Designing a minibinder against Lentzea phosphoglycerate mutase

The binder covers a surface of Lentzea phosphoglycerate mutase made up of loops, helical stretches and part of a strand. It is a 63-residue minibinder with three helices.

Target sequence: MDVILVRHGHDVRCSPLRPLSATGSMQARAAALWLAEQEPTELWSGTLARAAGTAAVISQVAGLPVRGDARLNEIVNDAAAVLPPPRERAVWQFAEGAEDWSSFCVRVAAFLGDLCAGAEGARRVVVVTHSGVFDAVHEVLCGSSGRVEMDVAHTGVTWWRYRPGSPAGTWLLRVHNSTAHLAGAAG

Starting binder sequence: SERDEALIAEAKEVMKEYGVEELTPEQEAIIREVIERGKRRGLAYLQTLTEIIDALERELENR

The two are predicted to dock like this:
Amino acid sequence: MDVILVRHGHDVRCSPLRPLSATGSMQARAAALWLAEQEPTELWSGTLARAAGTAAVISQVAGLPVRGDARLNEIVNDAAAVLPPPRERAVWQFAEGAEDWSSFCVRVAAFLGDLCAGAEGARRVVVVTHSGVFDAVHEVLCGSSGRVEMDVAHTGVTWWRYRPGSPAGTWLLRVHNSTAHLAGAAG
Amino acid sequence: SERDEALIAEAKEVMKEYGVEELTPEQEAIIREVIERGKRRGLAYLQTLTEIIDALERELENR
């Protein structure tokens, strides 16, 4: 089973809903054209406008329905748009009662666990999400203890492959932060 | 060049969304370095613009 993480396109940060910017829409179209050629079987997205908007572009090109899942949303403190350095995440608290880093990783792990439970056949799952989720996926898969930052560009692609096995499956990181699709966009 | 000026103009518009009305000398140097690196690598306009935006966001995070 392939799990293809896609960071959302550039968003209008001064807007309350943070929709895709004009640049973000161009990035999403370039990603959609390239992703459609990879023969994806499923398309998942976080529910925030910037991820859902990117996934909608991919859906139109690839002919796949979007499956929304709030477990793919960025960690709650979106207003800052900045994750703390990896060394600070274990003790970082964005606001009283807000989701902490540990709870964030738990919901990302639950999403991955559900995918792995159905990992039979040639599944190629595109997942449109946010930069923090890239770090959380690495932490869940590799036990990095918040010590790794997965630097990813807007519409950057990180391709994982899951191989089912006993007592547990294995993961292959094929590529991190590919932006080759942005070369195909008409200027 | 016209391409370089267009990249700089778009970067300035993005920075205004981040509350930066005038670029610092550091931010201007980042934009120029990313543009020149993009030329050496043969990057398309959208690739270079994406790298500019991401580099400027990281500069703001390090303040």

All structures and binding outcomes here are computed predictions, not measurements. Each variant carries a binder mutation and is compared with the parent sequence, the best design so far. A mutation is carried forward only if it improves predicted binding.

Problem: What does Thr50Ile do to the binder's affinity for the target?

Solution: It lowers predicted affinity sharply. Thr50, in helix 3, hydrogen-bonds to the target's Gln27 and rests against Leu182. Isoleucine is larger and has no hydroxyl, either of which could matter, but the variant cannot be placed reliably on the target.

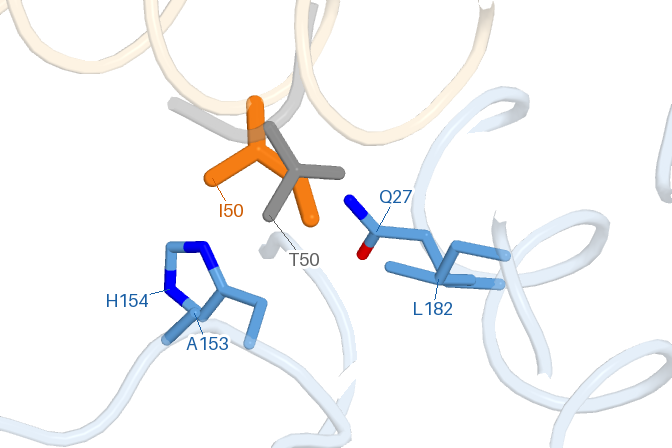
Thr50Ile is shown near Gln27 and Leu182, with the old side chain gray, the new one orange and target residues blue. Dashes in these pictures mark polar contacts in a single prediction; some don't hold up in repeat predictions, and the text doesn't count them.

Problem: Is the Thr50Val variant likely to gain or lose affinity?

Solution: It is predicted to lose a great deal, again with no dependable bound arrangement. Valine has nearly threonine's shape but a methyl in place of the hydroxyl. This points to the hydrogen bond with the target's Gln27, more than size, as what both replacements miss.

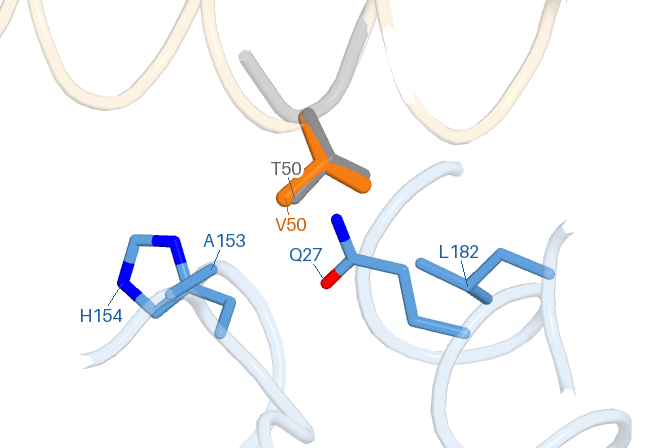
Thr50Val is shown with the target's Gln27, Ala153, His154 and Leu182.

Problem: Gain, loss or no change from Glu17Asp?

Solution: A predicted gain. Glu17, in helix 1, only grazes the target loop from His10 to Cys14. Asp17 settles against Val12, Arg13 and Cys14 and hydrogen-bonds to the backbone of Arg13 and Cys14. The shorter side chain apparently positions its carboxylate better. Glu17Asp joins the parent sequence.

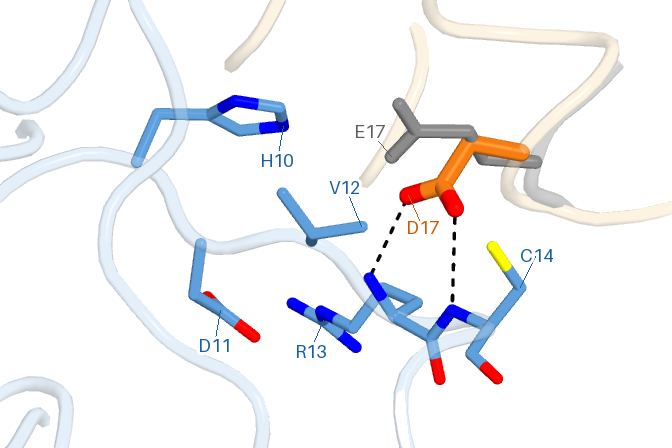
Glu17Asp is shown beside the target loop from His10 to Cys14.

Problem: Is Glu28Met worth making?

Solution: Not for binding, as little change is expected. Neither glutamate nor methionine at this helix 2 position makes lasting contact with the target.

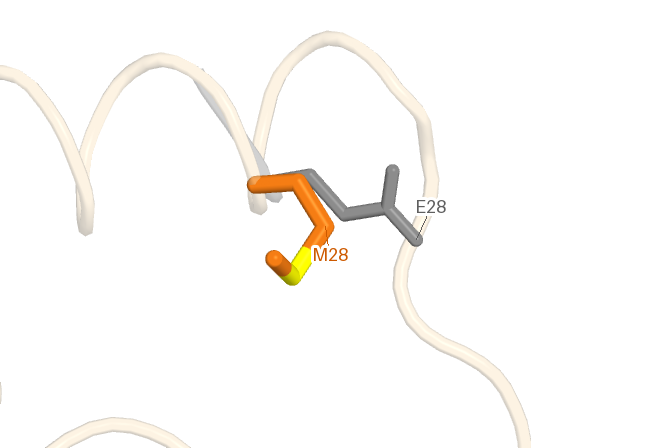
Glu28Met is shown with no target residue close enough to draw.

Problem: Does Tyr18Leu make the binder bind better?

Solution: No, predicted binding stays about the same. Tyr18, in helix 1, hydrogen-bonds to the target's His10 and leans on Arg13. Leucine keeps only the packing, which suggests that this hydrogen bond is dispensable.

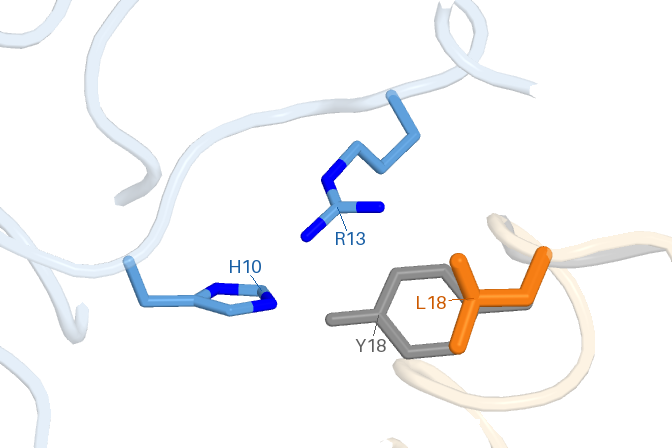
Tyr18Leu is shown with the target's His10 and Arg13.

Problem: What does Arg58Met do to affinity?

Solution: It lowers predicted affinity sharply. Arg58, in helix 3, forms a salt bridge with the target's Asp151, which uncharged methionine merely brushes. The binder's Asp17 gains a backbone-to-backbone hydrogen bond with the target's Cys14, apparently too little to offset the lost charge pairing.

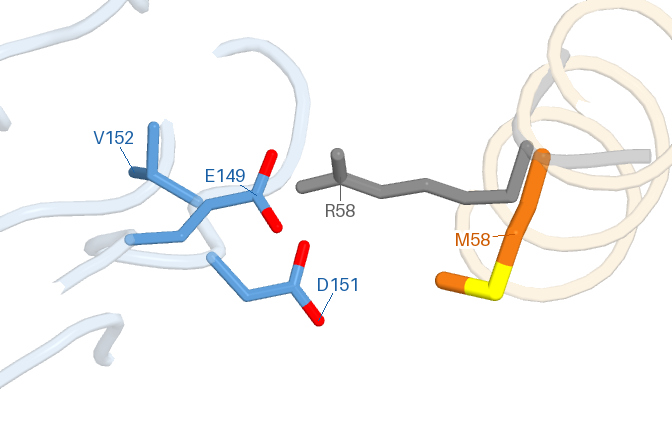
Arg58Met is shown with the target's Glu149, Asp151 and Val152.

Problem: Is the Val14Leu variant likely to gain or lose affinity?

Solution: It is predicted to lose affinity. Val14, in helix 1, sits against the target's His10, whereas leucine meets Thr23. The binder's Leu49 loses its own contact with Thr23, and Asp17 trades its hydrogen bond to the Arg13 backbone for a backbone-to-backbone one with Cys14. The larger side chain may disturb how its neighbors fit.

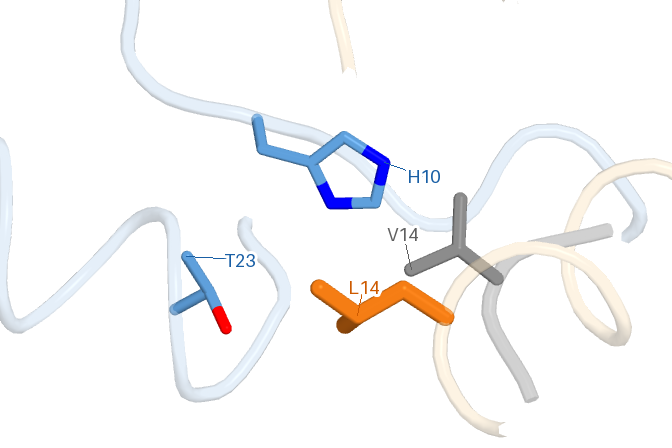
Val14Leu is shown with the target's His10 and Thr23.

Problem: Gain, loss or no change from Glu10Gln?

Solution: A predicted loss. Glu10, in helix 1, hardly reaches the target's Thr23, while glutamine hydrogen-bonds to it. The binder's Asp17 also gains packing with His10 and a backbone-to-backbone bond with Cys14. However, Asp17 loses its hydrogen bond to the Arg13 backbone, and the binder's Tyr18 loses its bond to His10. The rearrangement seems to cost more than it adds.

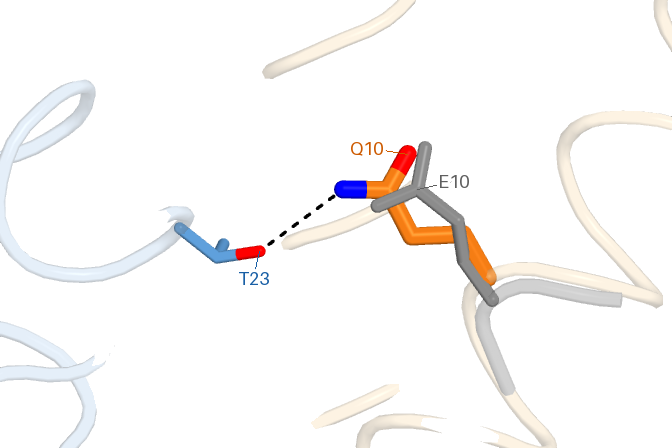
Glu10Gln is shown with the target's Thr23.

Problem: Is Glu57Thr worth making?

Solution: Probably not, since binding is predicted to fall. Glu57, in helix 3, forms salt bridges with the target's Arg7 and Arg13. Short, neutral threonine holds no lasting contact, suggesting that this basic patch favors a negative charge.

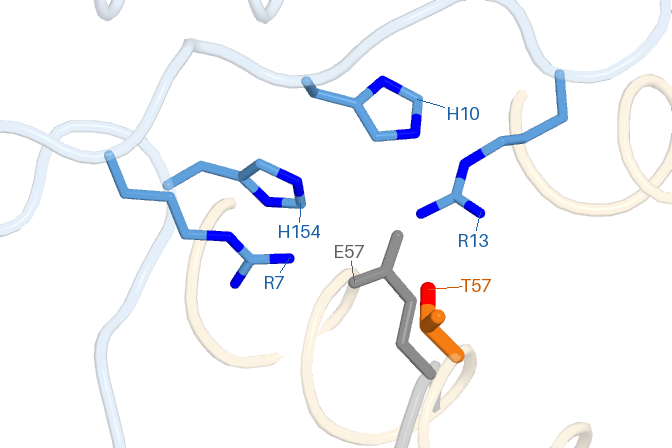
Glu57Thr is shown with the target's Arg7, His10, Arg13 and His154.

Problem: Does Asp54Pro make the binder bind better?

Solution: No, predicted binding is weaker. Asp54, in helix 3, lies against the target's Ala153 and hydrogen-bonds to the side chain and backbone of His154. Proline keeps none of this and may also distort the helix. Elsewhere, the binder's Val14 leaves His10, and Asp17 swaps its bond to the Arg13 backbone for a backbone-to-backbone one with Cys14.

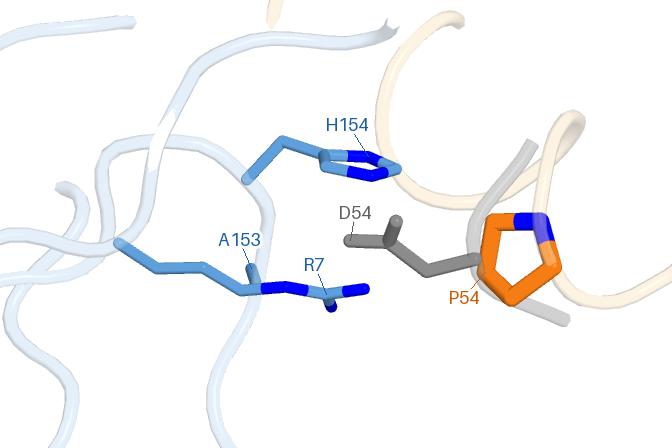
Asp54Pro is shown with the target's Arg7, Ala153 and His154.

Problem: What does Asp17Leu do to affinity?

Solution: It lowers predicted affinity sharply. Aspartate's packing and hydrogen bonds along the target's Val12 to Cys14 give way to glancing contact with His10 and Cys14. Leucine branches as aspartate does, but its side chain cannot hydrogen-bond, so this loop appears to need a short polar partner.

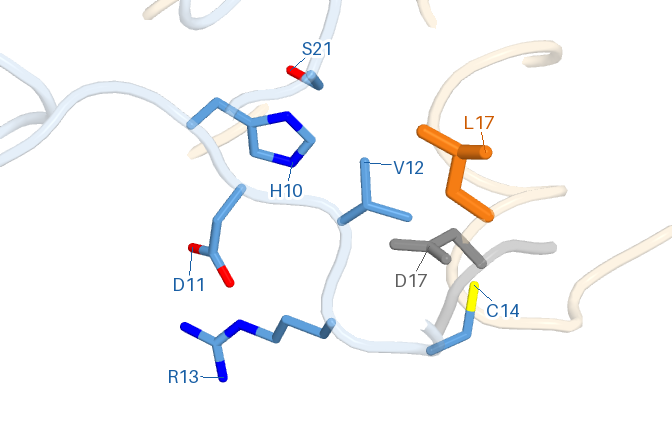
Asp17Leu is shown with the target's His10 to Cys14 and Ser21.

Problem: Is the Ala44Gly variant likely to gain or lose affinity?

Solution: It is predicted to gain affinity. Ala44, in the loop before helix 3, touches the target's Ala183. Glycine gives up that contact, while the binder's Asp54 gains a salt bridge with the target's Arg7. A more flexible loop may let helix 3 seat better. Ala44Gly joins the parent sequence.

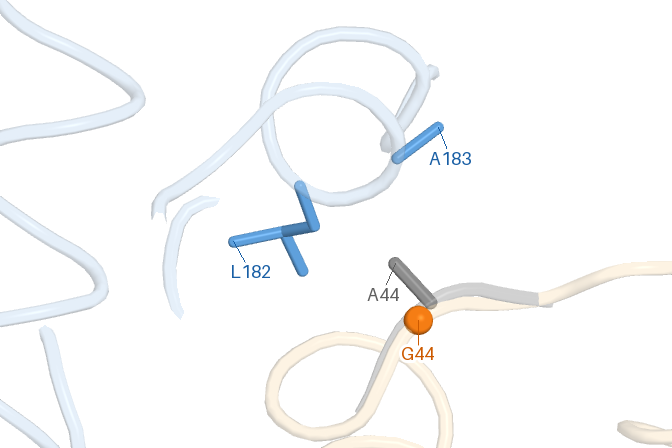
Ala44Gly is shown with the target's Leu182 and Ala183.

Problem: Gain, loss or no change from Glu57Tyr?

Solution: A large predicted loss. Tyrosine lies against the target's Arg13 but forfeits glutamate's salt bridges to Arg7 and Arg13. Aromatic packing seems a poor substitute for charge here.

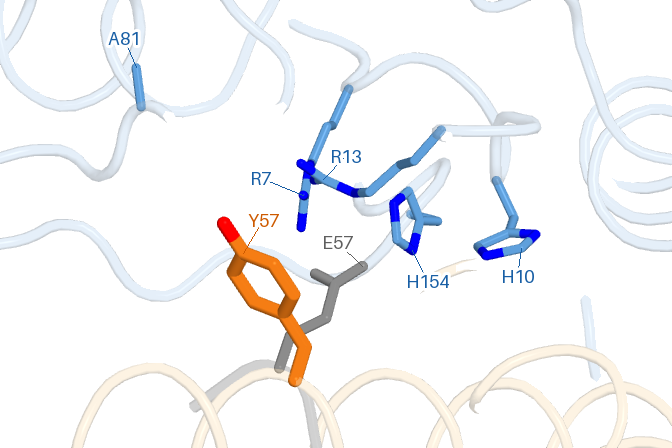
Glu57Tyr is shown with the target's Arg7, His10, Arg13 and His154.

Problem: Is Glu57Asp worth making?

Solution: Probably, yes, since a gain in binding is predicted. Aspartate keeps the salt bridge to the target's Arg13 and gives up the one to Arg7, while the binder's Tyr18 gains a hydrogen bond to Arg13. The shorter acid may suit Arg13 better, and the binder's Asp54 already pairs with Arg7. Glu57Asp joins the parent sequence.

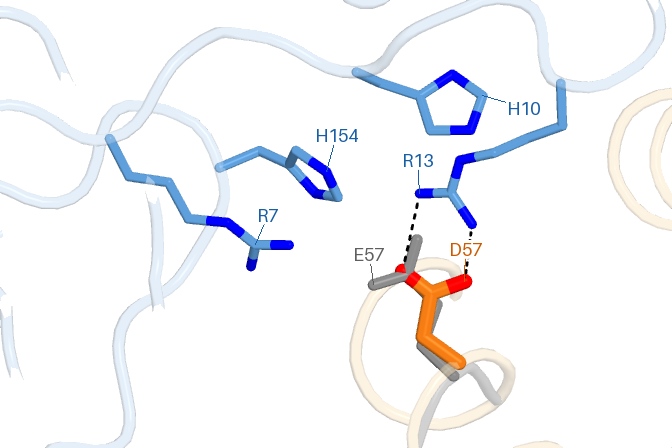
Glu57Asp is shown with the target's Arg7, His10, Arg13 and His154.

Problem: Does Arg58Leu make the binder bind better?

Solution: No, predicted binding is far weaker. In this parent sequence, Arg58 pairs with the target's Glu149 and Asp151, while leucine holds no contact. The binder also loses Tyr18's hydrogen bond to Arg13 and Asp54's salt bridge to Arg7, though its Gln47 gains packing with Ala183. As with methionine, the missing positive charge is the likely cause.

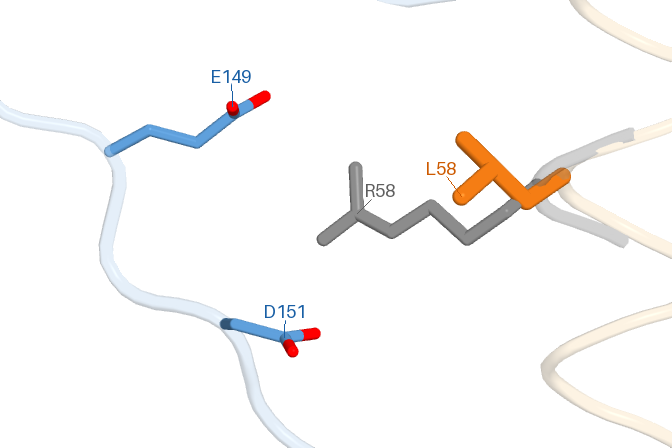
Arg58Leu is shown with the target's Glu149 and Asp151.

Problem: What does Glu33Arg do to affinity?

Solution: It lowers predicted affinity. Neither residue at this helix 2 position stays in touch with the target, and the binder's Gln47 even gains packing with the target's Ala183. The contacts do not explain the loss.

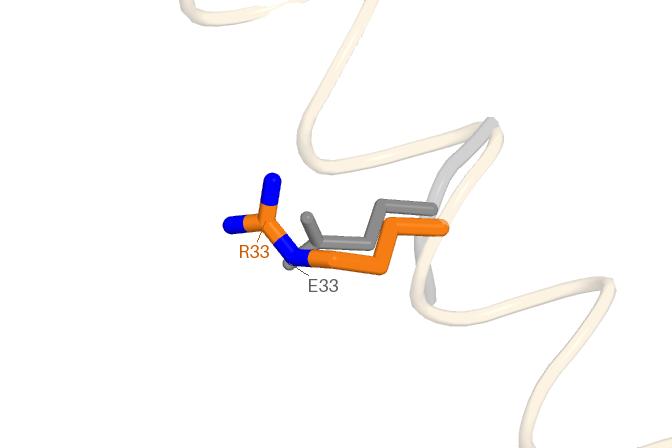
Glu33Arg is shown with no target residue close enough to draw.

Problem: Is the Asp57Ile variant likely to gain or lose affinity?

Solution: It is predicted to lose affinity. Isoleucine gives up the salt bridge to the target's Arg13 and only skims His10 and His154. The binder's Tyr18 also loses its hydrogen bond to Arg13, and Asp54 its salt bridge to Arg7. Every neutral replacement tried here is unfavorable, consistent with a need for an acid.

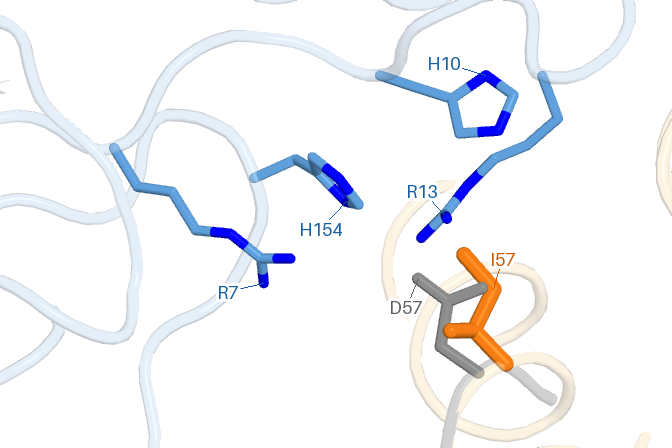
Asp57Ile is shown with the target's Arg7, His10, Arg13 and His154.

The best design combines Glu17Asp, Ala44Gly and Glu57Asp. It is predicted to bind far better than the starting binder, and its interface is modeled with confidence.

Final binder sequence: SERDEALIAEAKEVMKDYGVEELTPEQEAIIREVIERGKRRGLGYLQTLTEIIDALDRELENR

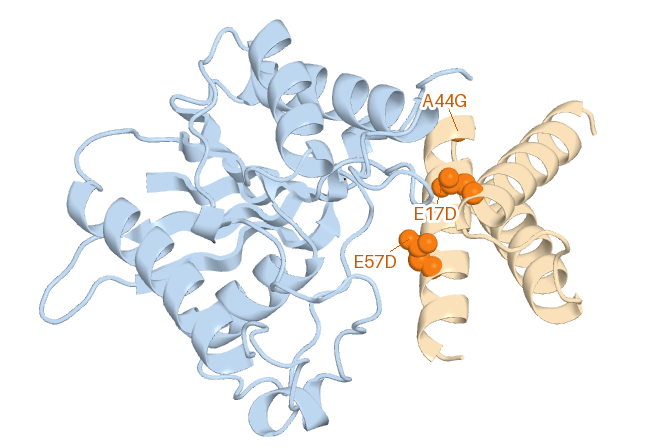
The final complex is shown with the target pale blue, the binder pale orange and the side chains that differ from the start as orange spheres.

For this target, the predictions favor well-placed polar and charged side chains. On the binder, that means Asp17 against the target's Val12 to Cys14 loop, Thr50 with its hydroxyl at Gln27, Asp54 at Arg7 and His154, Asp57 at Arg13, and Arg58 at Glu149 and Asp151. Aspartate is preferred to glutamate at both 17 and 57.

The predictions also favor compact valine at binder position 14 and glycine at 44, while 18 accepts tyrosine or leucine. The binder's Leu46, Gln47, Leu49 and Ile53 complete the interface around the target's His10, Thr23, Met26, Gln27, Thr179 and Leu182, but their individual importance is untested.

The changes to avoid, by these predictions, are hydrophobic replacements at binder positions 17, 50, 57 and 58, any loss of the acid at 57, and proline at 54. Leucine at 14, glutamine at 10 and arginine at 33 are also disfavored.